# Side-chain substitutions in a minibinder against PcaC

The target is PcaC, a bacterial protein, and the sequence used here may be one domain of it. The binding site spans helical surfaces and the loop that connects them.

Target sequence: MADKDLVEKNLADKNLVEKTKETAARYFKGVKGEKPFELWRSFDKDLARDMSLYITGTIYSRKKIPHTTRQLVTVAALTVLDRPEELKLHIEAALNVGCKPREISEVMFQTSVYGGVPAMNTALKVLRTVLEEKGLWPLD

Starting minibinder, 63 residues: RKKVQQLTNEEFFERFGLDDEKDYDDVFEFNLDVLLEGKFDEDDAMSDDEVLEAWEEFVRENR

Co-folded model of the target and the binder:
Amino acid sequence: MADKDLVEKNLADKNLVEKTKETAARYFKGVKGEKPFELWRSFDKDLARDMSLYITGTIYSRKKIPHTTRQLVTVAALTVLDRPEELKLHIEAALNVGCKPREISEVMFQTSVYGGVPAMNTALKVLRTVLEEKGLWPLD
Amino acid sequence: RKKVQQLTNEEFFERFGLDDEKDYDDVFEFNLDVLLEGKFDEDDAMSDDEVLEAWEEFVRENR
């Protein structure tokens, strides 16, 4: 029936919005600065909404791996891509979901096998900066 | 005057008298709630006073 199909679609949309808000808060509570969706919406609010629902709500909210693993994968990718501003944001998200500083650095060292030492060095400096800002440096 | 959704966070803090050392989490969550729920789908639908009132209600409800 058309009414049943519309109700199911509206509930699914609500669930996606709530997953997006929950995951975004999980990653970025306590993190200062402009978030990517705020940059996107300054250009186009409809694209910002669609990208937020997809990236945060559809991809990052999946449960096949825990949020800790998900953020370590993201840190590894951003290390290899040598993107220090995005990397800083995701180091903070990794810490927020419970990754330990030494787990994050271990991942960065491992990426040098494929991404090279200079990208690893950049990532380690970003990690140290974040740890200093949070009062977690030096490591135990 | 820029629309609210066109403001950078620094502009939002200044326009509405907010403090980026105290309010940054609430601004982030408010901005995301507005975006995802479509509260400003009509550009310029709310005056600054209406935005500030919505902000104050958002903060009150999420404590």

On the target, the site comprises helical residues from V17 to F28, the loop from K29 to K35, and more helical residues from F37 to L53. The binder meets it mainly through helix 2, where Y24 and D25 face the target loop and F28, N31, L32 and L35 gather around target F37.

All binding outcomes below rest on scoring the interfaces of predicted structures, so neither structures nor outcomes are measured. Each candidate is made from, and compared with, the working design, meaning the best so far.

## Candidate 1: D20I and F40M

This pair gives a poorer predicted binder. Neither binder D20, in a loop, nor F40, in helix 3, has a steady target contact beforehand. The candidate cannot be placed reliably on the target, so contacts offer no explanation.

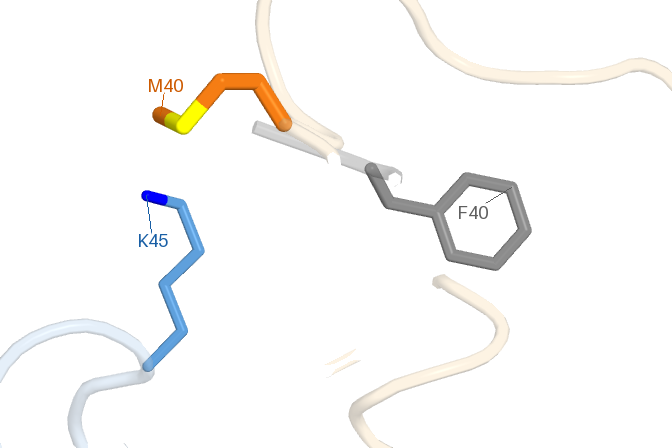
F40M near target K45, with the old side chain in gray, the new one in orange and the target in blue. In every panel, a dashed line is a polar contact in that particular model; some don't hold up in repeat predictions, and the text doesn't count them.

## Candidate 2: R1K and Q5S

These substitutions are predicted to be harmless but bring no gain, so the working design stays. Binder loop position 1 makes no lasting contact with either side chain. Binder Q5 grazes target R41, S42 and K45, and serine still brushes the first two, so there seems little to lose.

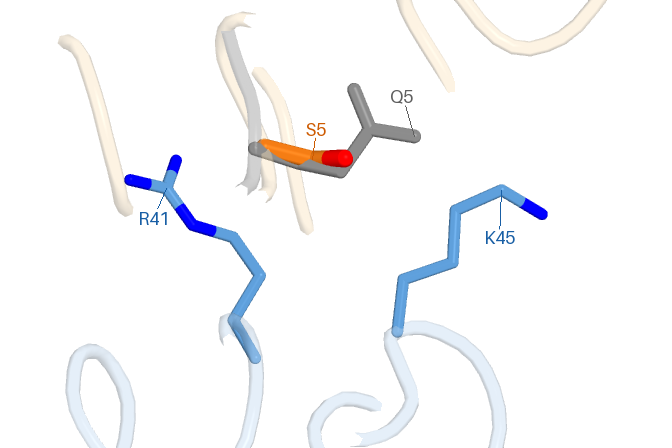
Q5S beside target R41 and K45.

## Candidate 3: D43I

Predicted binding is far stronger, and D43I enters the working design. Neither aspartate nor isoleucine at this helix 3 position steadily touches the target. The gains appear elsewhere: binder N9 packs against target E34, binder F40 meets target R41, and binder D41 forms a salt bridge with target K45. Exchanging a charge for a hydrophobic side chain may help indirectly, by changing how helix 3 sits.

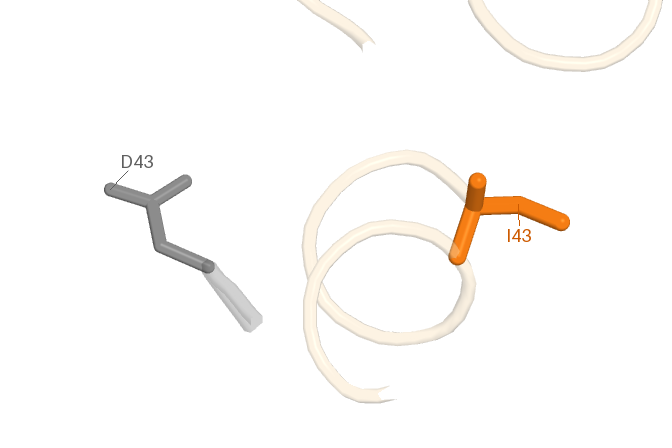
D43I, with the old binder laid onto the new pose and no target residue near enough to draw.

## Candidate 4: L35Q

The candidate is far inferior by the score. Binder L35, in helix 2, nestles among target F37, K45, A48 and R49. Glutamine keeps all but K45 and adds a hydrogen bond to target S52. Lysine and arginine have long hydrocarbon stems, so this pocket is probably more hydrophobic than its charges suggest, and the new bond may not repay the cost of stripping water from an amide.

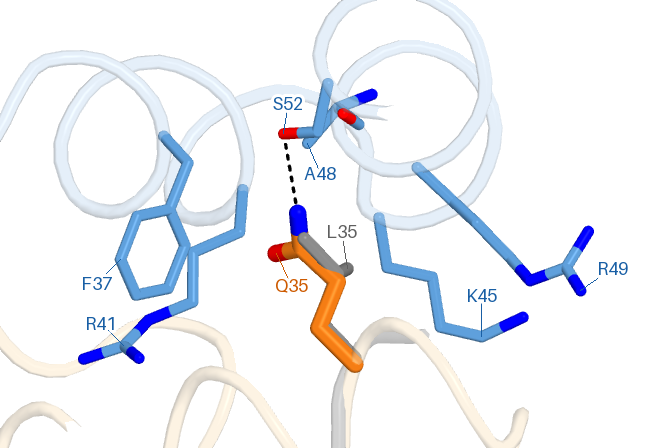
L35Q among target F37, R41, K45, A48, R49 and S52.

## Candidate 5: Y24F

The substitution is predicted to be tolerated, with essentially no change, and is not kept. Phenylalanine lies against target G30, V31 and K32 just as tyrosine does, suggesting that the hydroxyl is dispensable. The salt bridge from binder D41 to target K45 disappears without evident net cost.

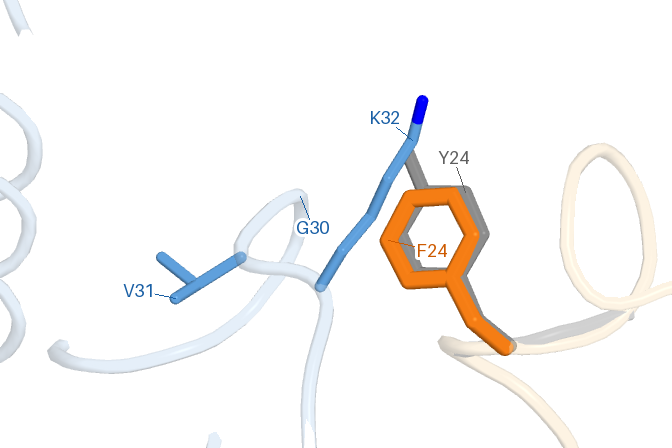
Y24F against target G30, V31 and K32.

## Candidate 6: L7Q and L35S

Together these are predicted to be very damaging. Binder loop position 7 keeps its backbone hydrogen bond to target R41. Serine at 35 retains only target F37 from leucine's pocket, and binder N9 stops packing against target E34. The underfilled pocket is the likelier cause, although L7Q may contribute.

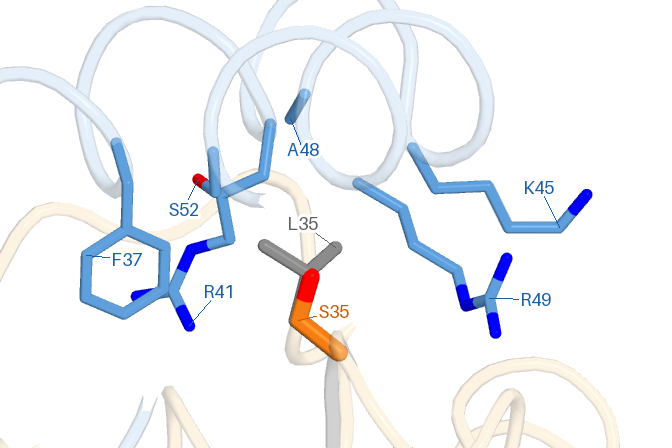
L35S with target F37, R41, K45, A48, R49 and S52.

## Candidate 7: Q5R and L7F

Predicted binding is weaker. In the working design, binder Q5 rests against target R41 and K45 and makes a backbone hydrogen bond to R41. Arginine holds none of these contacts, perhaps because like charges repel, while binder F7 preserves its own backbone bond to target R41. Binder N9 gains packing with target E38, but binder D33 loses packing with target K21 and binder D41 loses its salt bridge.

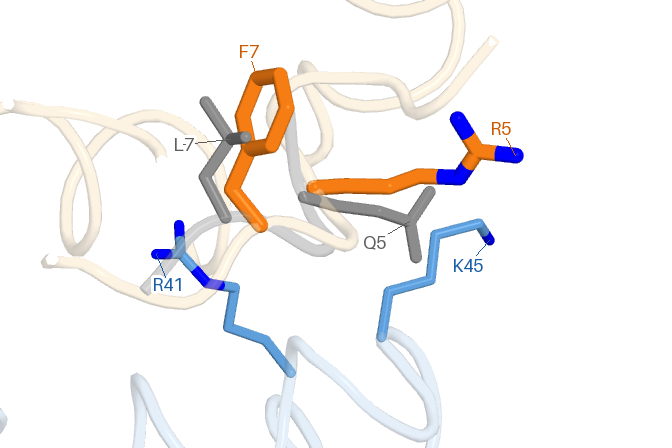
Q5R and L7F near target R41 and K45.

## Candidate 8: L35A

Alanine makes a poorer predicted binder. It reaches only target F37, giving up K45, A48 and R49. Binder F28 and N31 also lose their packing against target F37, as does binder N9 against target E34, so leucine may help seat its neighbours. The penalty is smaller than with glutamine, which suggests that misplaced polarity costs more here than missing bulk.

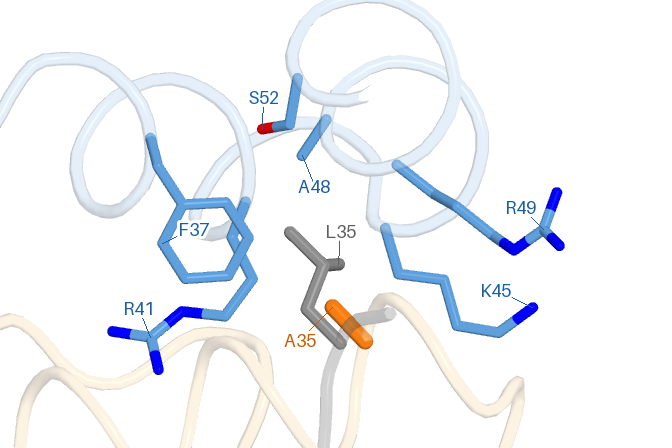
L35A amid target F37, R41, K45, A48, R49 and S52.

## Candidate 9: D25E

This substitution is predicted to be harmful. Binder D25 touches target K29 and hydrogen-bonds to the backbone of target G30. Glutamate, one carbon longer, does both and adds packing against G30, while binder N9 slips off target E34. These contacts do not clearly explain the decline.

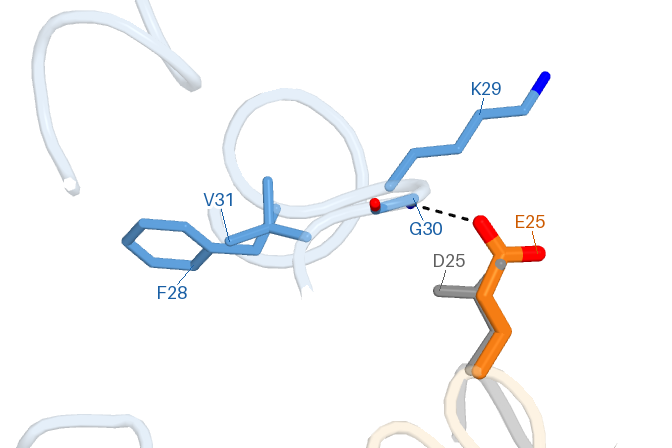
D25E alongside target F28, K29, G30 and V31.

## Candidate 10: Q5V and L32R

The result is a much poorer predicted binder. Valine keeps the backbone bond to target R41 but loses glutamine's packing. Arginine at binder position 32 keeps target F37 and adds A24, bringing a charge into a hydrophobic patch, which is plausibly costly. New hydrogen bonds from binder N9 and E10 accompany lost packing at binder N9, Y24 and D33. Neither substitution is tested alone.

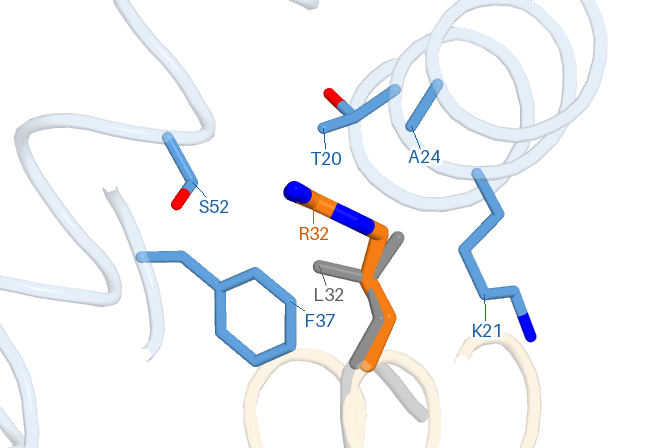
L32R among target T20, K21, A24, F37 and S52.

## Candidate 11: Y24S and D41Q

By the score, this candidate is inferior. Where the ring of binder Y24 covers target G30, V31 and K32, serine only skims the latter two. Glutamine at binder position 41 gives up the salt bridge to target K45, and binder N9 and F40 lose packing too. Since that bridge also vanishes with the harmless Y24F, the missing ring is the stronger suspect.

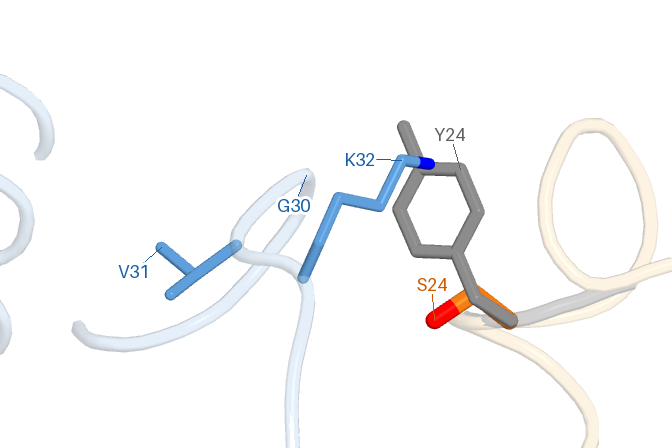
Y24S beside target G30, V31 and K32.

## Candidate 12: E29L

The substitution is predicted to be advantageous and joins D43I in the working design. Both glutamate and leucine at this helix 2 position make only glancing contact with target A25, so no new contact explains the gain. Leucine favors helices and may be a more suitable neighbour for a nonpolar alanine.

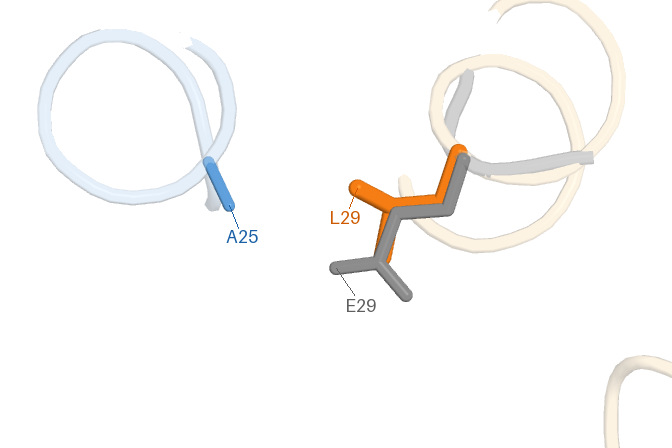
E29L next to target A25.

## Candidate 13: N31R

Predicted binding weakens. Binder N31 packs against target F37 and R41 and hydrogen-bonds to R41. Arginine loses these interactions and sets its positive charge near that of R41, probably trading attraction for repulsion. Binder L7 also loses its backbone bond to that residue, and binder Q5 and N9 shed packing contacts.

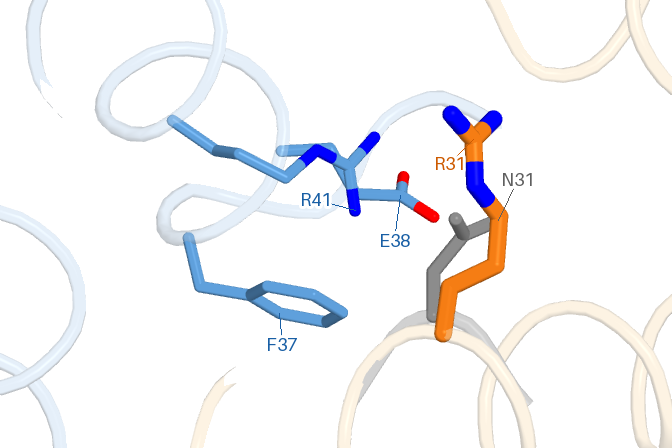
N31R with target F37, E38 and R41.

## Candidate 14: N9S

Serine is inferior by the score. Binder N9, in helix 1, lies against target E34 and hydrogen-bonds to target E38. Serine still bonds to E38, now through its backbone as well, but leaves E34 to binder T8. Binder E10 and Y24 gain bonds to the backbone of target G33, while Y24 lifts off target G30 and V31 and binder Q5 off target K45. The added hydrogen bonds apparently do not make up for the lost packing.

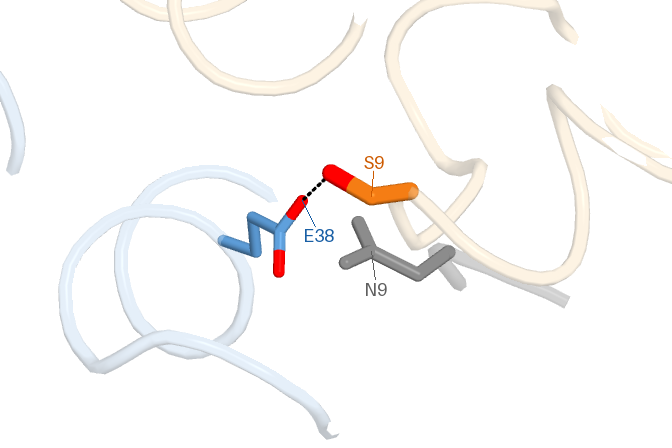
N9S near target E38, with the old binder laid onto the new pose.

## Candidate 15: L29I and L35Y

This pair is predicted to be very harmful. Isoleucine at binder position 29 makes fuller contact with target A25. Tyrosine at 35, however, lies against target F37 and R41 and abandons K45, A48 and R49, as though too large for the pocket. Binder Q5 and N9 lose packing, and the salt bridge from binder E21 to target K32 breaks. Tyrosine is the likelier cause, though its effect is not isolated.

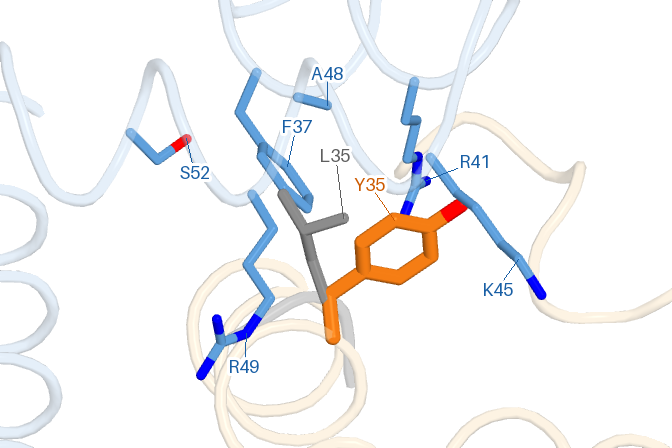
L35Y among target F37, R41, K45, A48, R49 and S52.

## Candidate 16: L36Y

Predicted binding is far weaker. Binder L36, in helix 2, fits against target T20, K21 and L53. Tyrosine exchanges L53 for S52 and keeps the backbone bond to target R49. Binder Q6 gains packing and Y24 gains hydrogen bonds, but binder N9, Y24 and F28 lose packing with target E34, G30 and A24, respectively. The larger ring may disturb the fit along the helix.

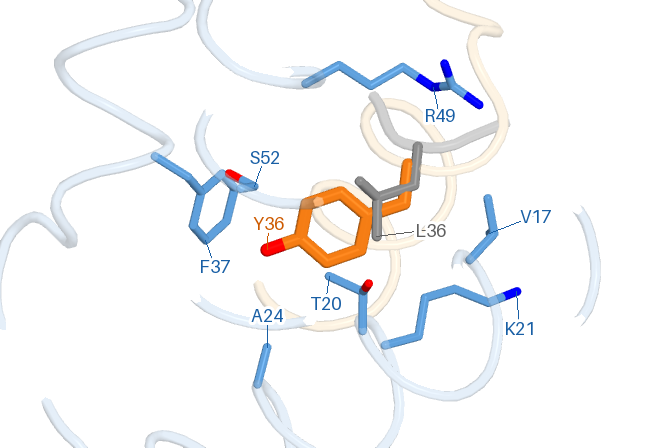
L36Y with target V17, T20, K21, A24, F37, R49 and S52.

## Candidate 17: Y24M and D33L

The candidate is greatly inferior by the score. The binder shifts on the target, and methionine meets target K14 in place of G30, V31 and K32. Binder D33, in helix 2, has a salt bridge to target K21, whereas leucine merely grazes target F37. Binder Q5, N9 and F28 also lose packing. Removing the ring and the charge together may free helix 2 to move.

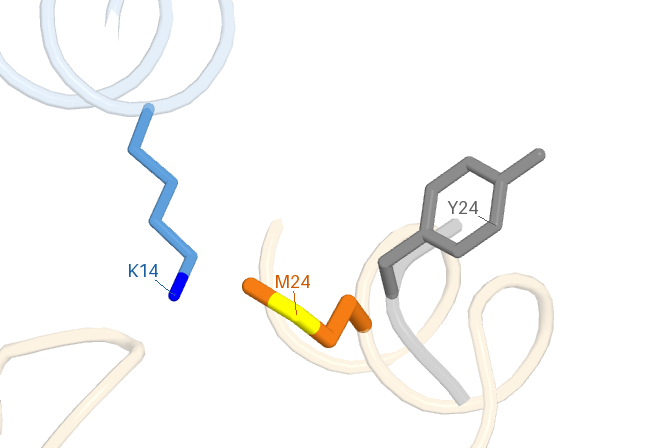
Y24M and target K14, with the old binder laid onto the new pose.

## Candidate 18: D20I and F40M

The pair now gives a better predicted binder, and both substitutions are kept. Binder position 20 has no steady contact before or after. At position 40, phenylalanine's packing against target R41 gives way to methionine's against target K45, while binder Q5 and L7 lose backbone bonds to target R41. The contacts do not show which substitution helps. The same pair is predicted to be harmful in the starting design, so its effect appears to depend on D43I, E29L or both.

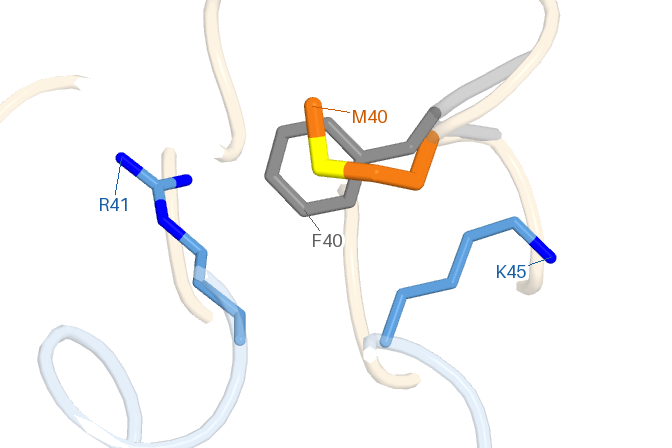
F40M beside target R41 and K45.

## Candidate 19: Q5G and L35W

These substitutions are predicted to be severely damaging. Beforehand, binder Q5 hydrogen-bonds to the backbone of target R41 and S42, and binder L35 fills its usual pocket. Afterwards, no dependable binding arrangement emerges. Tryptophan may overfill the pocket and glycine may loosen the loop, but there are no contacts to confirm either idea.

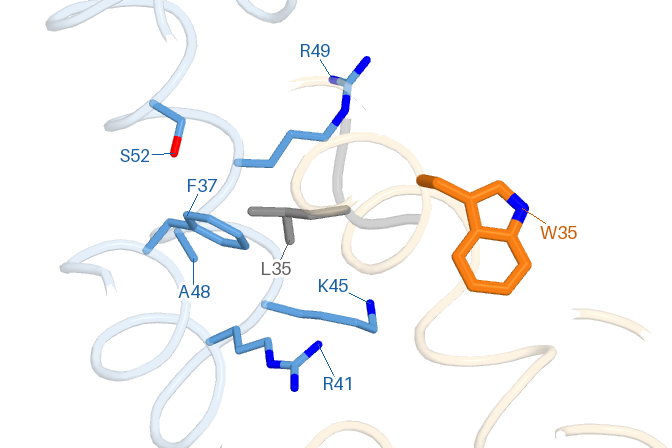
L35W laid onto the earlier design's pose, with target F37, R41, K45, A48, R49 and S52.

## The resulting design: D20I, E29L, F40M and D43I

Candidate 18 is the best of the series. It is far superior to the start by the score, and its interface is predicted with confidence.

Final sequence: RKKVQQLTNEEFFERFGLDIEKDYDDVFLFNLDVLLEGKMDEIDAMSDDEVLEAWEEFVRENR

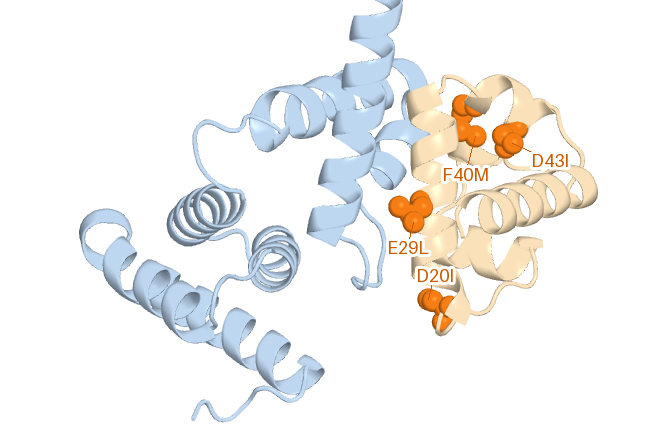
The whole final complex, with the target in pale blue, the binder in pale orange and the side chains changed by D20I, E29L, F40M and D43I as orange spheres.

## What PcaC wants from a binder

The predictions favor a helix with a closely fitted hydrophobic face, placing binder F28, L32 and L35 around target F37 and binder L36 against target T20, K21 and L53. The evidence is fullest for leucine at 35, where every candidate carrying a smaller, polar or aromatic replacement is a poorer predicted binder. Leucine is also strongly preferred to tyrosine at 36. Binder F28 is never varied, so its role rests on contacts alone.

Around that core, the predictions favor an aromatic ring at binder position 24 for the target loop, aspartate over glutamate at 25, and asparagines at 9 and 31 to bond with target E38 and R41. Acidic binder residues E21, D33, E37 and D41 pair with target lysines, though their individual worth is untested. At or beyond the edge of the interface, binder I43 and L29 are favored, as is the pair I20 and M40 once those are present.

The predictions argue against arginine at binder position 31, beside target R41, and less certainly at 5 and 32, where it appears only alongside another substitution. They also argue against giving up close hydrophobic packing for extra hydrogen bonds.